Side-chain edits in a nanobody modelled against a peptidylprolyl isomerase

The target was a peptidylprolyl isomerase from Aphanomyces astaci, possibly a single domain of it, with the sequence: MELSKTIGEQSIVGVKVDLATQCKAQGNEAFKSKEFRRAEGYYKKGLQFLEAPQTCQYSQEELMTVGPVLATLHVNIAACCLQGSTVDSAKCILHCTQAIKHDPLNVKAWYRRSQAFMKQKEFALAKDDVTHALGLDQQPSTSIVTLRRHLVALQAASAKVKAAEIASFQHIFRS

The starting nanobody, numbered sequentially along its chain, was: DVQLVESGGGLVQPGGSLRLSCAASESTIRDYSMAWYRQGPGEQRELVAVIGIVGFTKYADSVKGRFTISRDNAKNMVYLLMSNLRPEDTAVYYCNRLGRGPWGQGTQVTVSS

The predicted pose of the binder on its target:
């Protein structure tokens, strides 16, 4: 009964995208409630619905539809990795890199990877990613303000670590 | 613990250049300051160059302007670019976490006519 209604109006890819979009919505509700592990679970379930079977590949046309949804789910998982008392920066970088692969215009993917690199004290890589995000077509001023605030914080954190290194190296060589 | 393997040494004429490499394994070097040391014949091991986590560098007076230390955390590598080499630079060169942990075999640099 349910299959006949689905076949009438939707492709198999369209059904997968719809299911993944429902998982995204459920994840977003959990994220809003600060239930970040539960949110991550929903986003991962959405990714599972969009996995191509081993026996077939998405066409280029299908990838244009599926790719942005995959990127959004990965970006949302990356956001979960940045939450809580112990940030999982490695996992965040992995998911942002997948999001960029699927949608290189996704500003949030570059921004969140920059945040994760900053946590690892990889300040040059973090600067590259936020600079890339600033160079993409921008949403209105809020997105630009957020990116510029992050760049300022990143530069300040880099300077603080550099000052500590200068101090710790002060007497390392015999004069 | 971090395991370090030095390479890139060799015989070179005065005024020549060499690039030493230090491959790290077992764990990442990202969170550590790294250094090059050298030990000449009959001499004590001496600190030559240091590089911090964010890339601040400092050098022994004897090598300033001729040697450049660098790091590539993605490849887990530390480098020493040596230019305008002199006979007194002849030594076994070692990479280390500022004297922490075990020393590797080093790489021999010989500067001779």
């Amino acid at each position: 009964m349910e299959l006949s209604k689905t076949i009438g109006e939707q492709s198999i890819v369209g059904v997968k995208v719809d299911l993944a979009t429902q998982c995204k919505a459920q994840g977003n509700e959990a994220f809003k409630s600060k239930e970040f592990r539960r949110a991550e679970g929903y986003y991962k379930k959405g990714l599972q619905f969009l996995e191509a079977p081993q026996t077939c590949q998405y066409s280029q046309e299908e990838l244009m539809t599926v790719g942005p949804v995959l990127a959004t789910l990965h970006v949302n998982i990356a956001a979960c990795c940045l939450q809580g008392s112990t940030v999982d920066s490695a996992k965040c970088i992995l998911h942002c890199t997948q999001a960029i692969k699927h949608d290189p215009l996704n500003v949030k993917a570059w921004y969140r990877r920059s945040q994760a690199f900053m946590k690892q004290k990889e300040f040059a890589l973090a600067k590259d990613d936020v600079t890339h995000a600033l160079g993409l077509d921008q949403q209105p001023s809020t997105s630009i303000v957020t990116l510029r605030r992050h760049l300022v914080a990143l530069q300040a954190a880099s300077a603080k670590v550099k000052a500590a290194e200068i101090a710790s190296f002060q007497h390392i060589f015999r004069s | 613990d971090v395991q370090l393997v030095e390479s890139g040494g060799g015989l070179v004429q005065p005024g020549g250049s060499l690039r030493l490499s230090c491959a790290a394994s077992e764990s990442t070097i990202r969170d550590y300051s790294m250094a090059w040391y050298r030990q000449g014949p009959g001499e004590q091991r001496e600190l030559v160059a240091v590089i911090g986590i964010v890339g601040f560098t400092k050098y022994a007076d004897s090598v300033k302007g001729r040697f450049t230390i660098s790091r590539d955390n993605a490849k887990n590598m530390v480098y020493l670019l040596m230019s305008n080499l002199r006979p007194e630079d002849t030594a076994v060169y070692y990479c280390n976490r500022l004297g922490r942990g075990p020393w590797g075999q080093g790489t021999q640099v010989t500067v001779s006519s």

All structures and effects on binding described here were computed, not measured.

The first candidate combined Ser33Arg in the nanobody's CDR1 loop with Val50Ala in CDR2. Neither old residue had assignable contacts, because the starting design had no reliable placement on the target. Predicted binding was stronger, and the candidate became the reference. Arg33 hydrogen-bonded to the target's Ser168, including its backbone, and both new residues lay against target Phe169. The long arginine may have supplied reach while the alanine left room for the aromatic ring, but their contributions could not be separated.

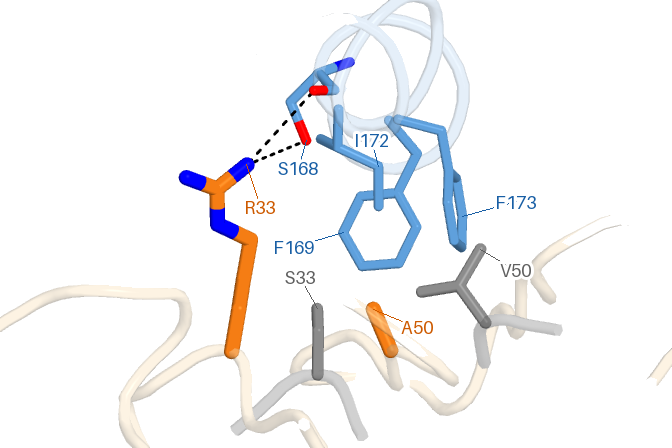
Ser33Arg and Val50Ala near target Ser168, Phe169, Ile172 and Phe173, with old side chains in gray, new ones in orange and target residues in blue. The close-ups each come from a single predicted structure, whose polar contacts are dashed; the description keeps to bonds found in a majority of the models.

Phe56Trp enlarged a CDR2 residue that rested on the target's Glu165, Ile166 and Phe169 and made a backbone hydrogen bond to Glu165. The result was much weaker predicted binding, and the edit was dropped. No dependable pose remained, suggesting that the double ring of tryptophan was too bulky for this stretch of target helix.

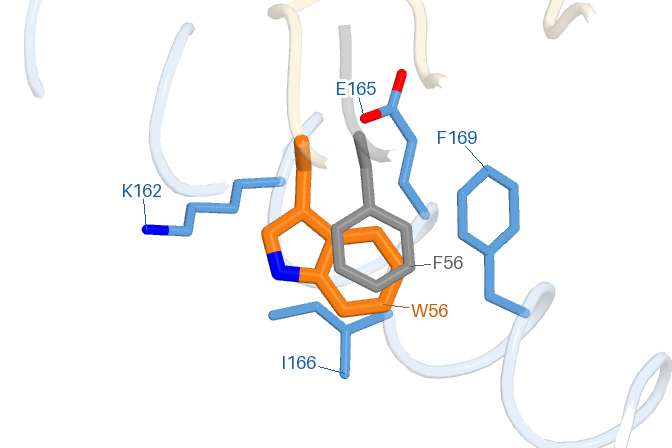
Phe56Trp beside target Lys162, Glu165, Ile166 and Phe169.

Ala50Ser and Ile51Leu altered adjacent CDR2 residues, the alanine packed against target Phe169 and the isoleucine only grazing it. Predicted binding fell sharply, so the reference stood. The complex could no longer be placed with confidence. A hydroxyl may have suited the aromatic neighbour poorly, or leucine's different branching may have disturbed the base of the loop.

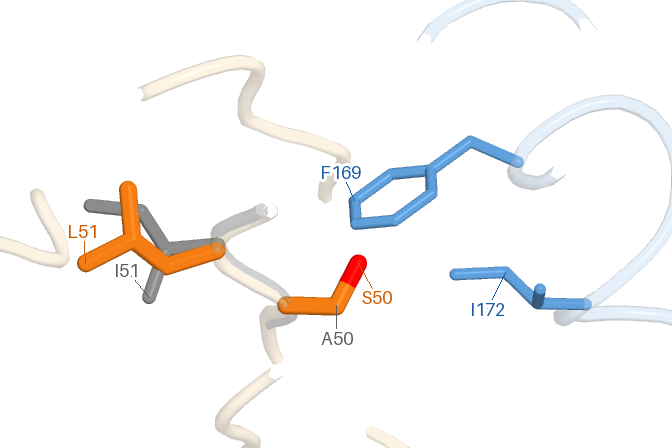
Ala50Ser and Ile51Leu, overlaid on the reference pose, with target Phe169 and Ile172.

The next candidate paired Gly55Val in CDR2 with Leu98Arg in CDR3. The glycine's backbone hydrogen-bonded to target Glu165, and the leucine leaned on target Ile172. This pair was predicted to bind far more weakly and was discarded. With no credible pose to inspect, the cause stayed open: valine restricts backbone shape, while arginine brought a charge to a nonpolar contact.

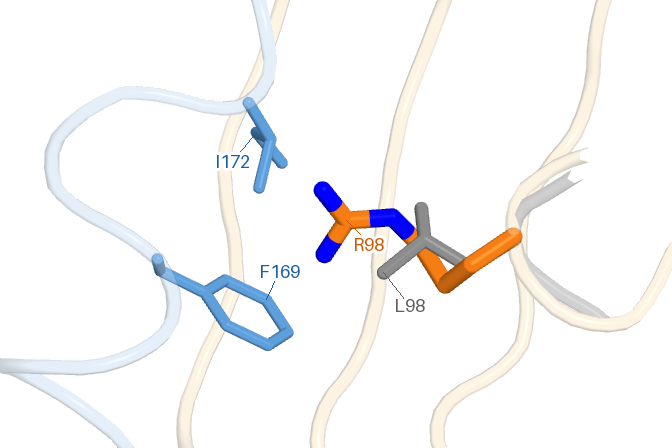
Leu98Arg, overlaid on the reference pose, with target Phe169 and Ile172.

Arg30Ala and Arg33Trp replaced two CDR1 arginines. Arg30 had packed against and hydrogen-bonded to target Gln120 and formed a salt bridge with Glu122, while Arg33 had engaged Ser168 and Phe169. Much weaker predicted binding followed, and both arginines were kept. The candidate had no settled position on the target. Alanine could not form the salt bridge, and rigid tryptophan may have fitted poorly where a flexible chain had been; either could have been responsible.

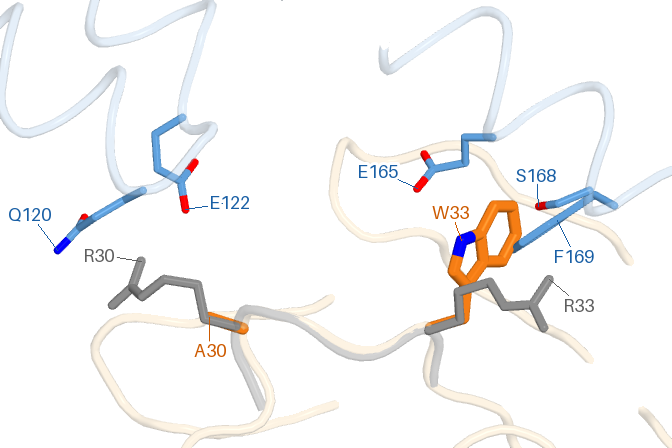
Arg30Ala and Arg33Trp, overlaid on the reference pose, with target Gln120, Glu122, Glu165, Ser168 and Phe169.

Ile51Asn and Tyr59Phe changed two CDR2 residues that only brushed the target, at Phe169 and Phe173 respectively. Predicted binding was far weaker, and neither edit was retained. Such light contacts did not explain why the pose became unreliable. Position 51 usually faces a nanobody's core, so a polar asparagine there may have unsettled the loop.

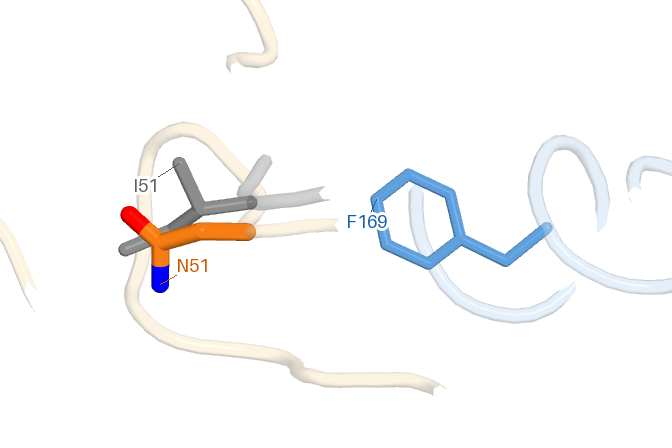
Ile51Asn near target Phe169.

Gly52Tyr came together with Ile53Asn, both in CDR2. The glycine lay at the fringe of target Glu165 and Phe169, and the isoleucine's backbone hydrogen-bonded to Glu165. The reference survived, as predicted binding weakened greatly. No convincing complex emerged. A large ring in place of glycine could have crowded the loop away from the helix, although the asparagine may also have mattered.

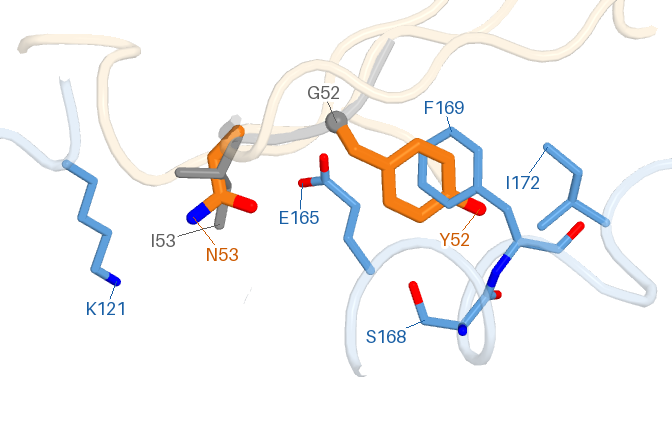
Gly52Tyr and Ile53Asn, overlaid on the reference pose, with target Lys121, Glu165, Ser168, Phe169 and Ile172.

Phe56Thr shrank the CDR2 residue that lay across target Glu165, Ile166 and Phe169. Predicted binding became stronger, making this candidate the new reference. Threonine kept all three packing partners and the backbone bond to Glu165, and added a side-chain hydrogen bond to that glutamate, though a bond from the nanobody's Arg33 to target Ser168 was lost. Its hydroxyl and methyl groups probably suited a spot where charged and nonpolar surfaces met.

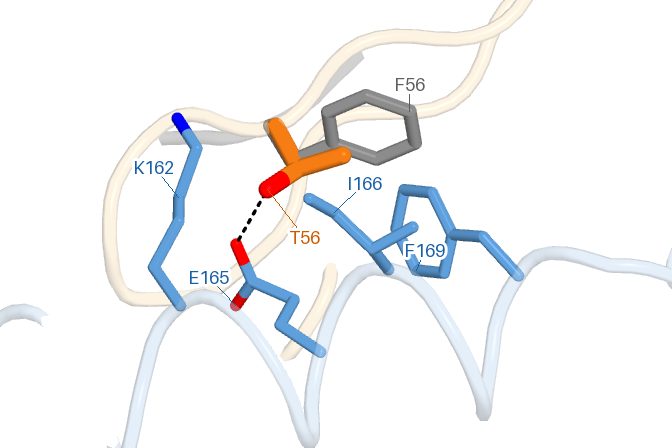
Phe56Thr beside target Lys162, Glu165, Ile166 and Phe169.

Ala50Ile and Tyr59Lys replaced the alanine against target Phe169 and the tyrosine at the edge of Phe173. Predicted binding was weaker, and the pair was set aside. Ile50 reached both phenylalanines, and Lys59 still only skimmed Phe173. Elsewhere in the nanobody, Gly55 lost its backbone bond to target Glu165 and Lys58 its packing on Ile172. The larger residue at 50 may have shifted the loop, gaining one contact at the expense of others, though the lysine edit could not be excluded as the cause.

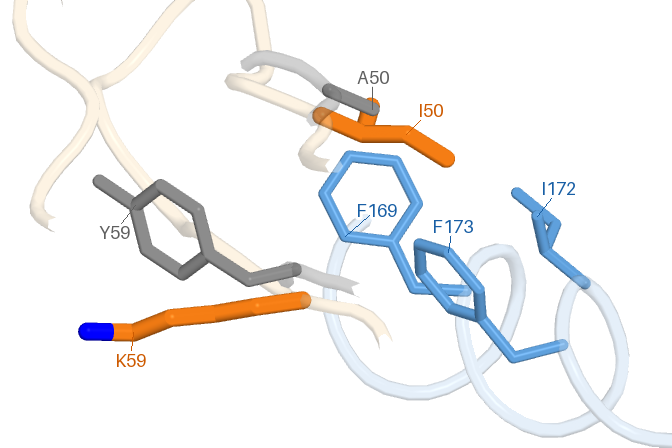
Ala50Ile and Tyr59Lys with target Phe169, Ile172 and Phe173.

Ala50Phe and Ile53Lys again changed the alanine beside target Phe169, along with the isoleucine whose backbone bonded to Glu165. A large drop in predicted binding left the reference in place. The model found no trustworthy pose. Crowding by a ring at position 50 was plausible, but so was an effect of the lysine on the loop.

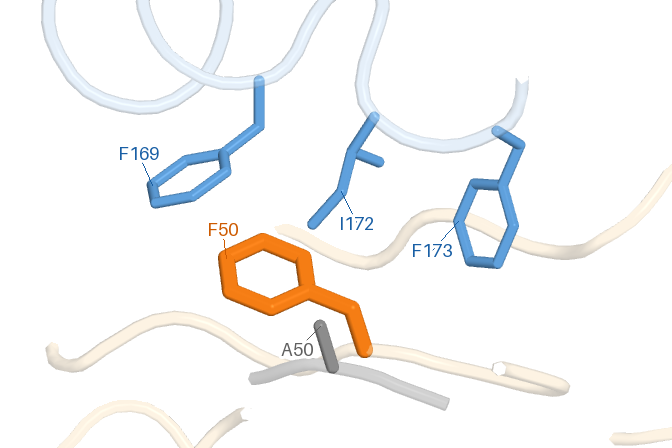
Ala50Phe near target Phe169, Ile172 and Phe173.

Gly99Arg added a long side chain at a CDR3 position with no consistent target contact. Predicted binding was essentially unchanged, and the edit was not carried forward. Arg99 lay on target Ile172 and hydrogen-bonded to its backbone, and the nanobody's Leu98 regained contact with the same residue. These peripheral contacts may only have offset the cost of ordering a flexible side chain.

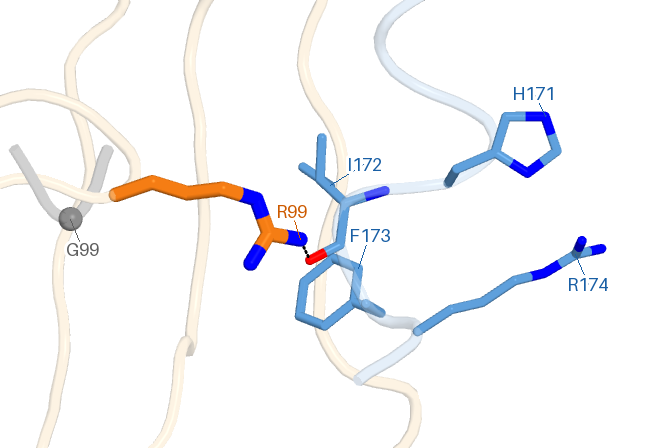
Gly99Arg with target His171, Ile172, Phe173 and Arg174.

Gly55Tyr placed a ring on the CDR2 glycine whose backbone bonded to target Glu165. This candidate showed stronger predicted binding and took over as the reference. Tyr55 preserved that bond while packing against and hydrogen-bonding to target Glu122. The nanobody also gained hydrogen bonds from Arg30 to target Gln120 and from the Val54 backbone to target Lys162. By linking the target's loop at Glu122 to its helix at Glu165, the tyrosine probably steadied the surrounding contacts.

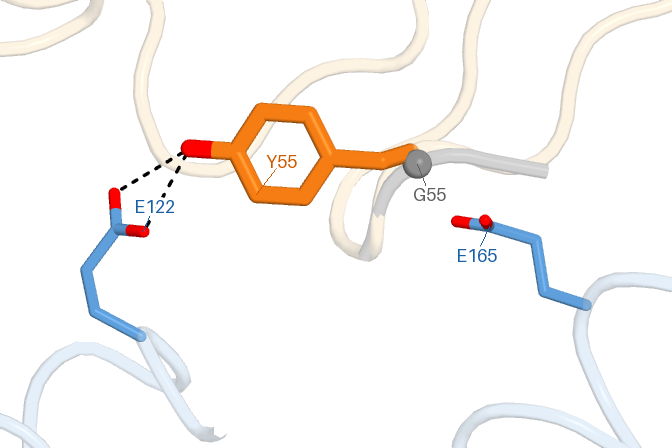
Gly55Tyr with target Glu122 and Glu165.

Arg33Ala and Val54Gly trimmed residues in CDR1 and CDR2. The arginine rested on target Phe169, while the valine nestled among Phe123, Val161, Lys162 and Glu165, its backbone bonding to the last two. Predicted binding became much weaker, and the reference was retained. Ala33 still touched Phe169, but Gly54 kept only the backbone bond to Glu165. Hydrogen bonds from the nanobody's Arg30, Tyr55 and Thr56 to target Gln120, Glu165 and Lys162, respectively, also disappeared. Emptying the valine's pocket seemed the likelier cause, although neither edit was tested alone.

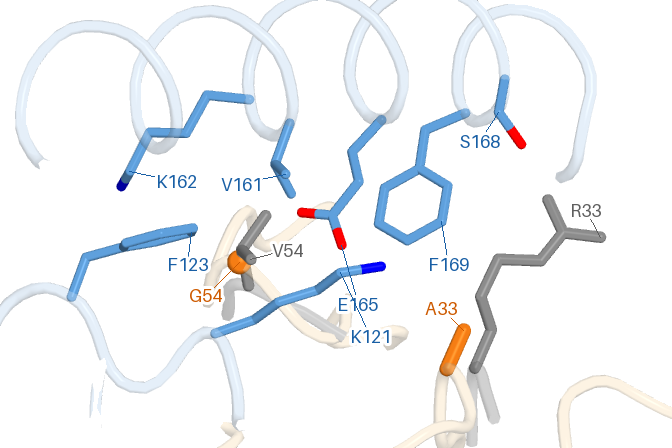
Arg33Ala and Val54Gly with target Phe123, Val161, Lys162, Glu165, Ser168 and Phe169.

Thr56Met replaced a threonine that by then hydrogen-bonded to both Lys162 and Glu165 of the target and packed against Glu165, Ile166 and Phe169. The candidate's predicted binding was weaker, so threonine stayed. Methionine kept the packing but none of the hydrogen bonds, and the nanobody's Val54 and Tyr55 each lost a backbone bond. A new salt bridge from its Asp31 to target Lys121 and a backbone bond from its Gly52 to Glu165 did not compensate. Packing alone apparently could not match packing combined with a hydroxyl.

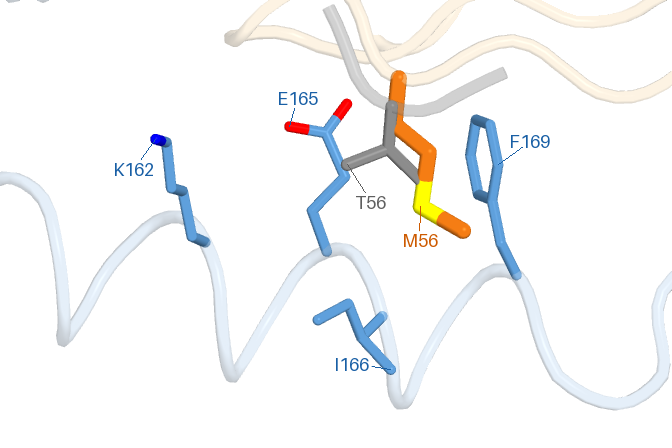
Thr56Met beside target Lys162, Glu165, Ile166 and Phe169.

Tyr59His exchanged the CDR2 ring that grazed target Phe173 for a smaller one. It made no appreciable difference to predicted binding, and tyrosine was kept. Histidine touched Phe173 just as lightly, consistent with a position that contributed little directly.

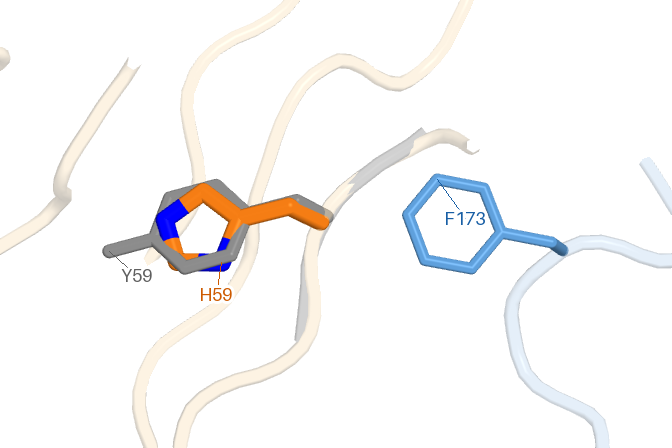
Tyr59His near target Phe173.

Tyr55Phe removed the hydroxyl from the residue that packed against and hydrogen-bonded to target Glu122. Predicted binding weakened, and the edit was rejected. Phe55 retained the backbone bond to target Glu165 but lost both interactions with Glu122, suggesting that the hydroxyl was what held the ring against the glutamate.

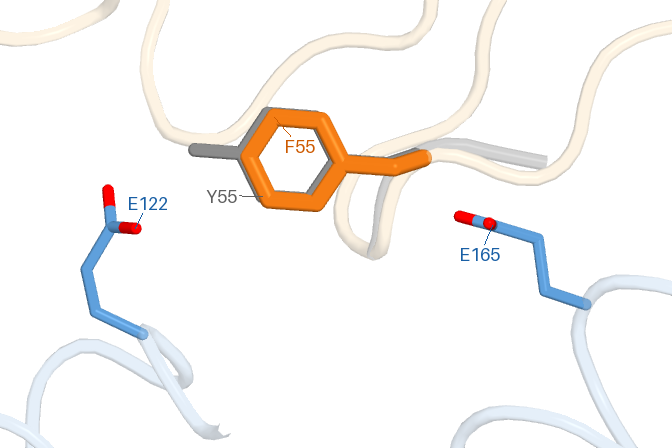
Tyr55Phe with target Glu122 and Glu165.

Gly52Asp and Thr57Asn altered two CDR2 residues in marginal contact with target Phe169, the glycine also lying near Glu165. Far weaker predicted binding kept the reference unchanged. The pose was no longer well defined. Aspartate may have crowded the loop or repelled Glu165, though the effect of Asn57 was unknown.

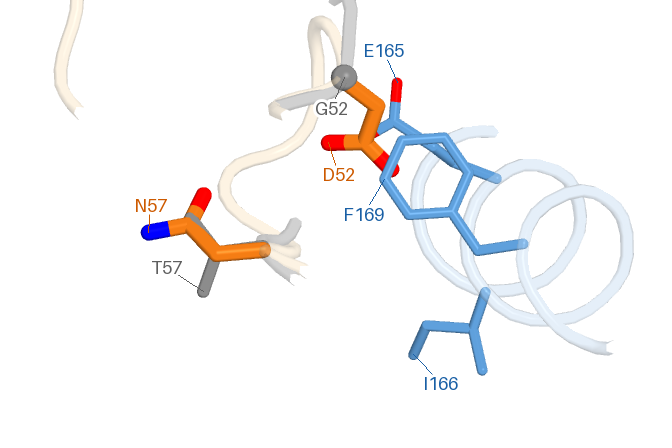
Gly52Asp and Thr57Asn, overlaid on the reference pose, with target Glu165, Ile166 and Phe169.

Thr56Asn put a small amide in place of the threonine that bonded to target Lys162 and Glu165 and packed against Ile166 and Phe169. Predicted binding was much weaker, and the candidate was not adopted. Asn56 merely rested on Glu165, and the backbone bonds from the nanobody's Val54 and Tyr55 vanished, although its Arg33 gained a salt bridge to target Glu165 and a hydrogen bond to Ser168. Polarity alone was insufficient; threonine's branched shape and methyl group probably mattered as well.

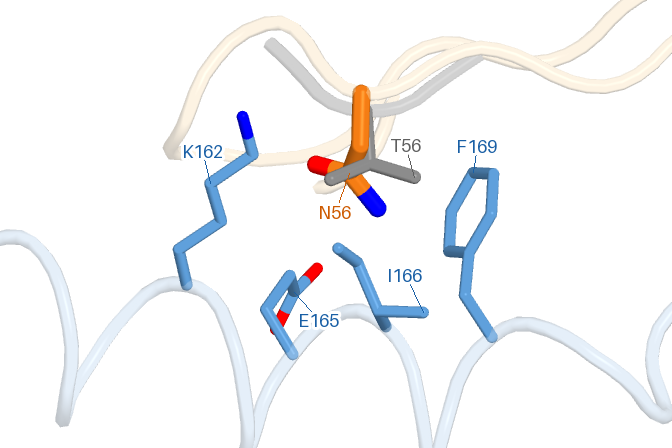
Thr56Asn beside target Lys162, Glu165, Ile166 and Phe169.

The best design overall carried Ser33Arg, Val50Ala, Gly55Tyr and Phe56Thr. Its predicted binding was far stronger than that of the start, with moderate confidence in the modelled interface. Its sequence was: DVQLVESGGGLVQPGGSLRLSCAASESTIRDYRMAWYRQGPGEQRELVAAIGIVYTTKYADSVKGRFTISRDNAKNMVYLLMSNLRPEDTAVYYCNRLGRGPWGQGTQVTVSS

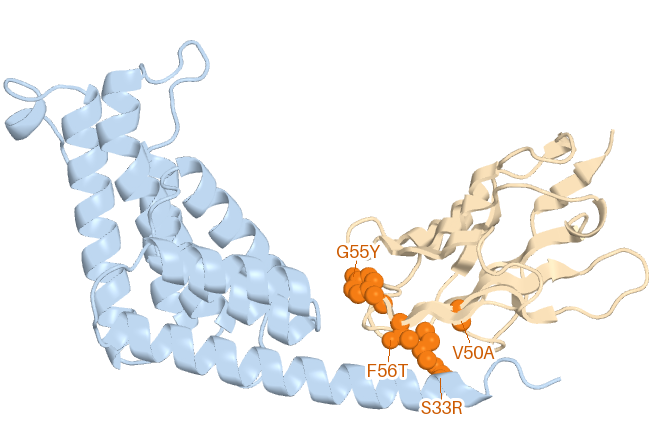
The whole final complex, with the target in pale blue, the nanobody in pale orange and the side chains that differ from the start as orange spheres.

The predictions favored a binder whose CDR2 backbone, from positions 53 to 56, hydrogen-bonded to the target's Glu165. Along that stretch, they favored a compact nonpolar valine at 54 against target Phe123 and Val161, a tyrosine at 55 offering its hydroxyl to Glu122, and a threonine at 56 combining bonds to Lys162 and Glu165 with packing on Ile166 and Phe169. On one flank, the nanobody's Arg30 engaged target Gln120 and Glu122, and its framework Asn73 also bonded to Glu122. On the other, its Arg33, Leu47, Ala50, Lys58 and Ala60 covered the target's nonpolar patch of Phe169, Ile172 and Phe173, with Lys58 also bonding to the backbone of Phe169 and Gln170.

The predictions disfavored tryptophan, methionine or asparagine at binder position 56 and loss of the hydroxyl at 55. Less certainly, since the evidence came from paired edits, they argued against enlarging Ala50 or Gly52, replacing Ile51 or Ile53, or stripping back Val54 and the CDR1 arginines. Added contacts at the rim brought no predicted gain, whereas the favored edits in the middle of CDR2 added a polar partner while leaving its backbone bonds intact.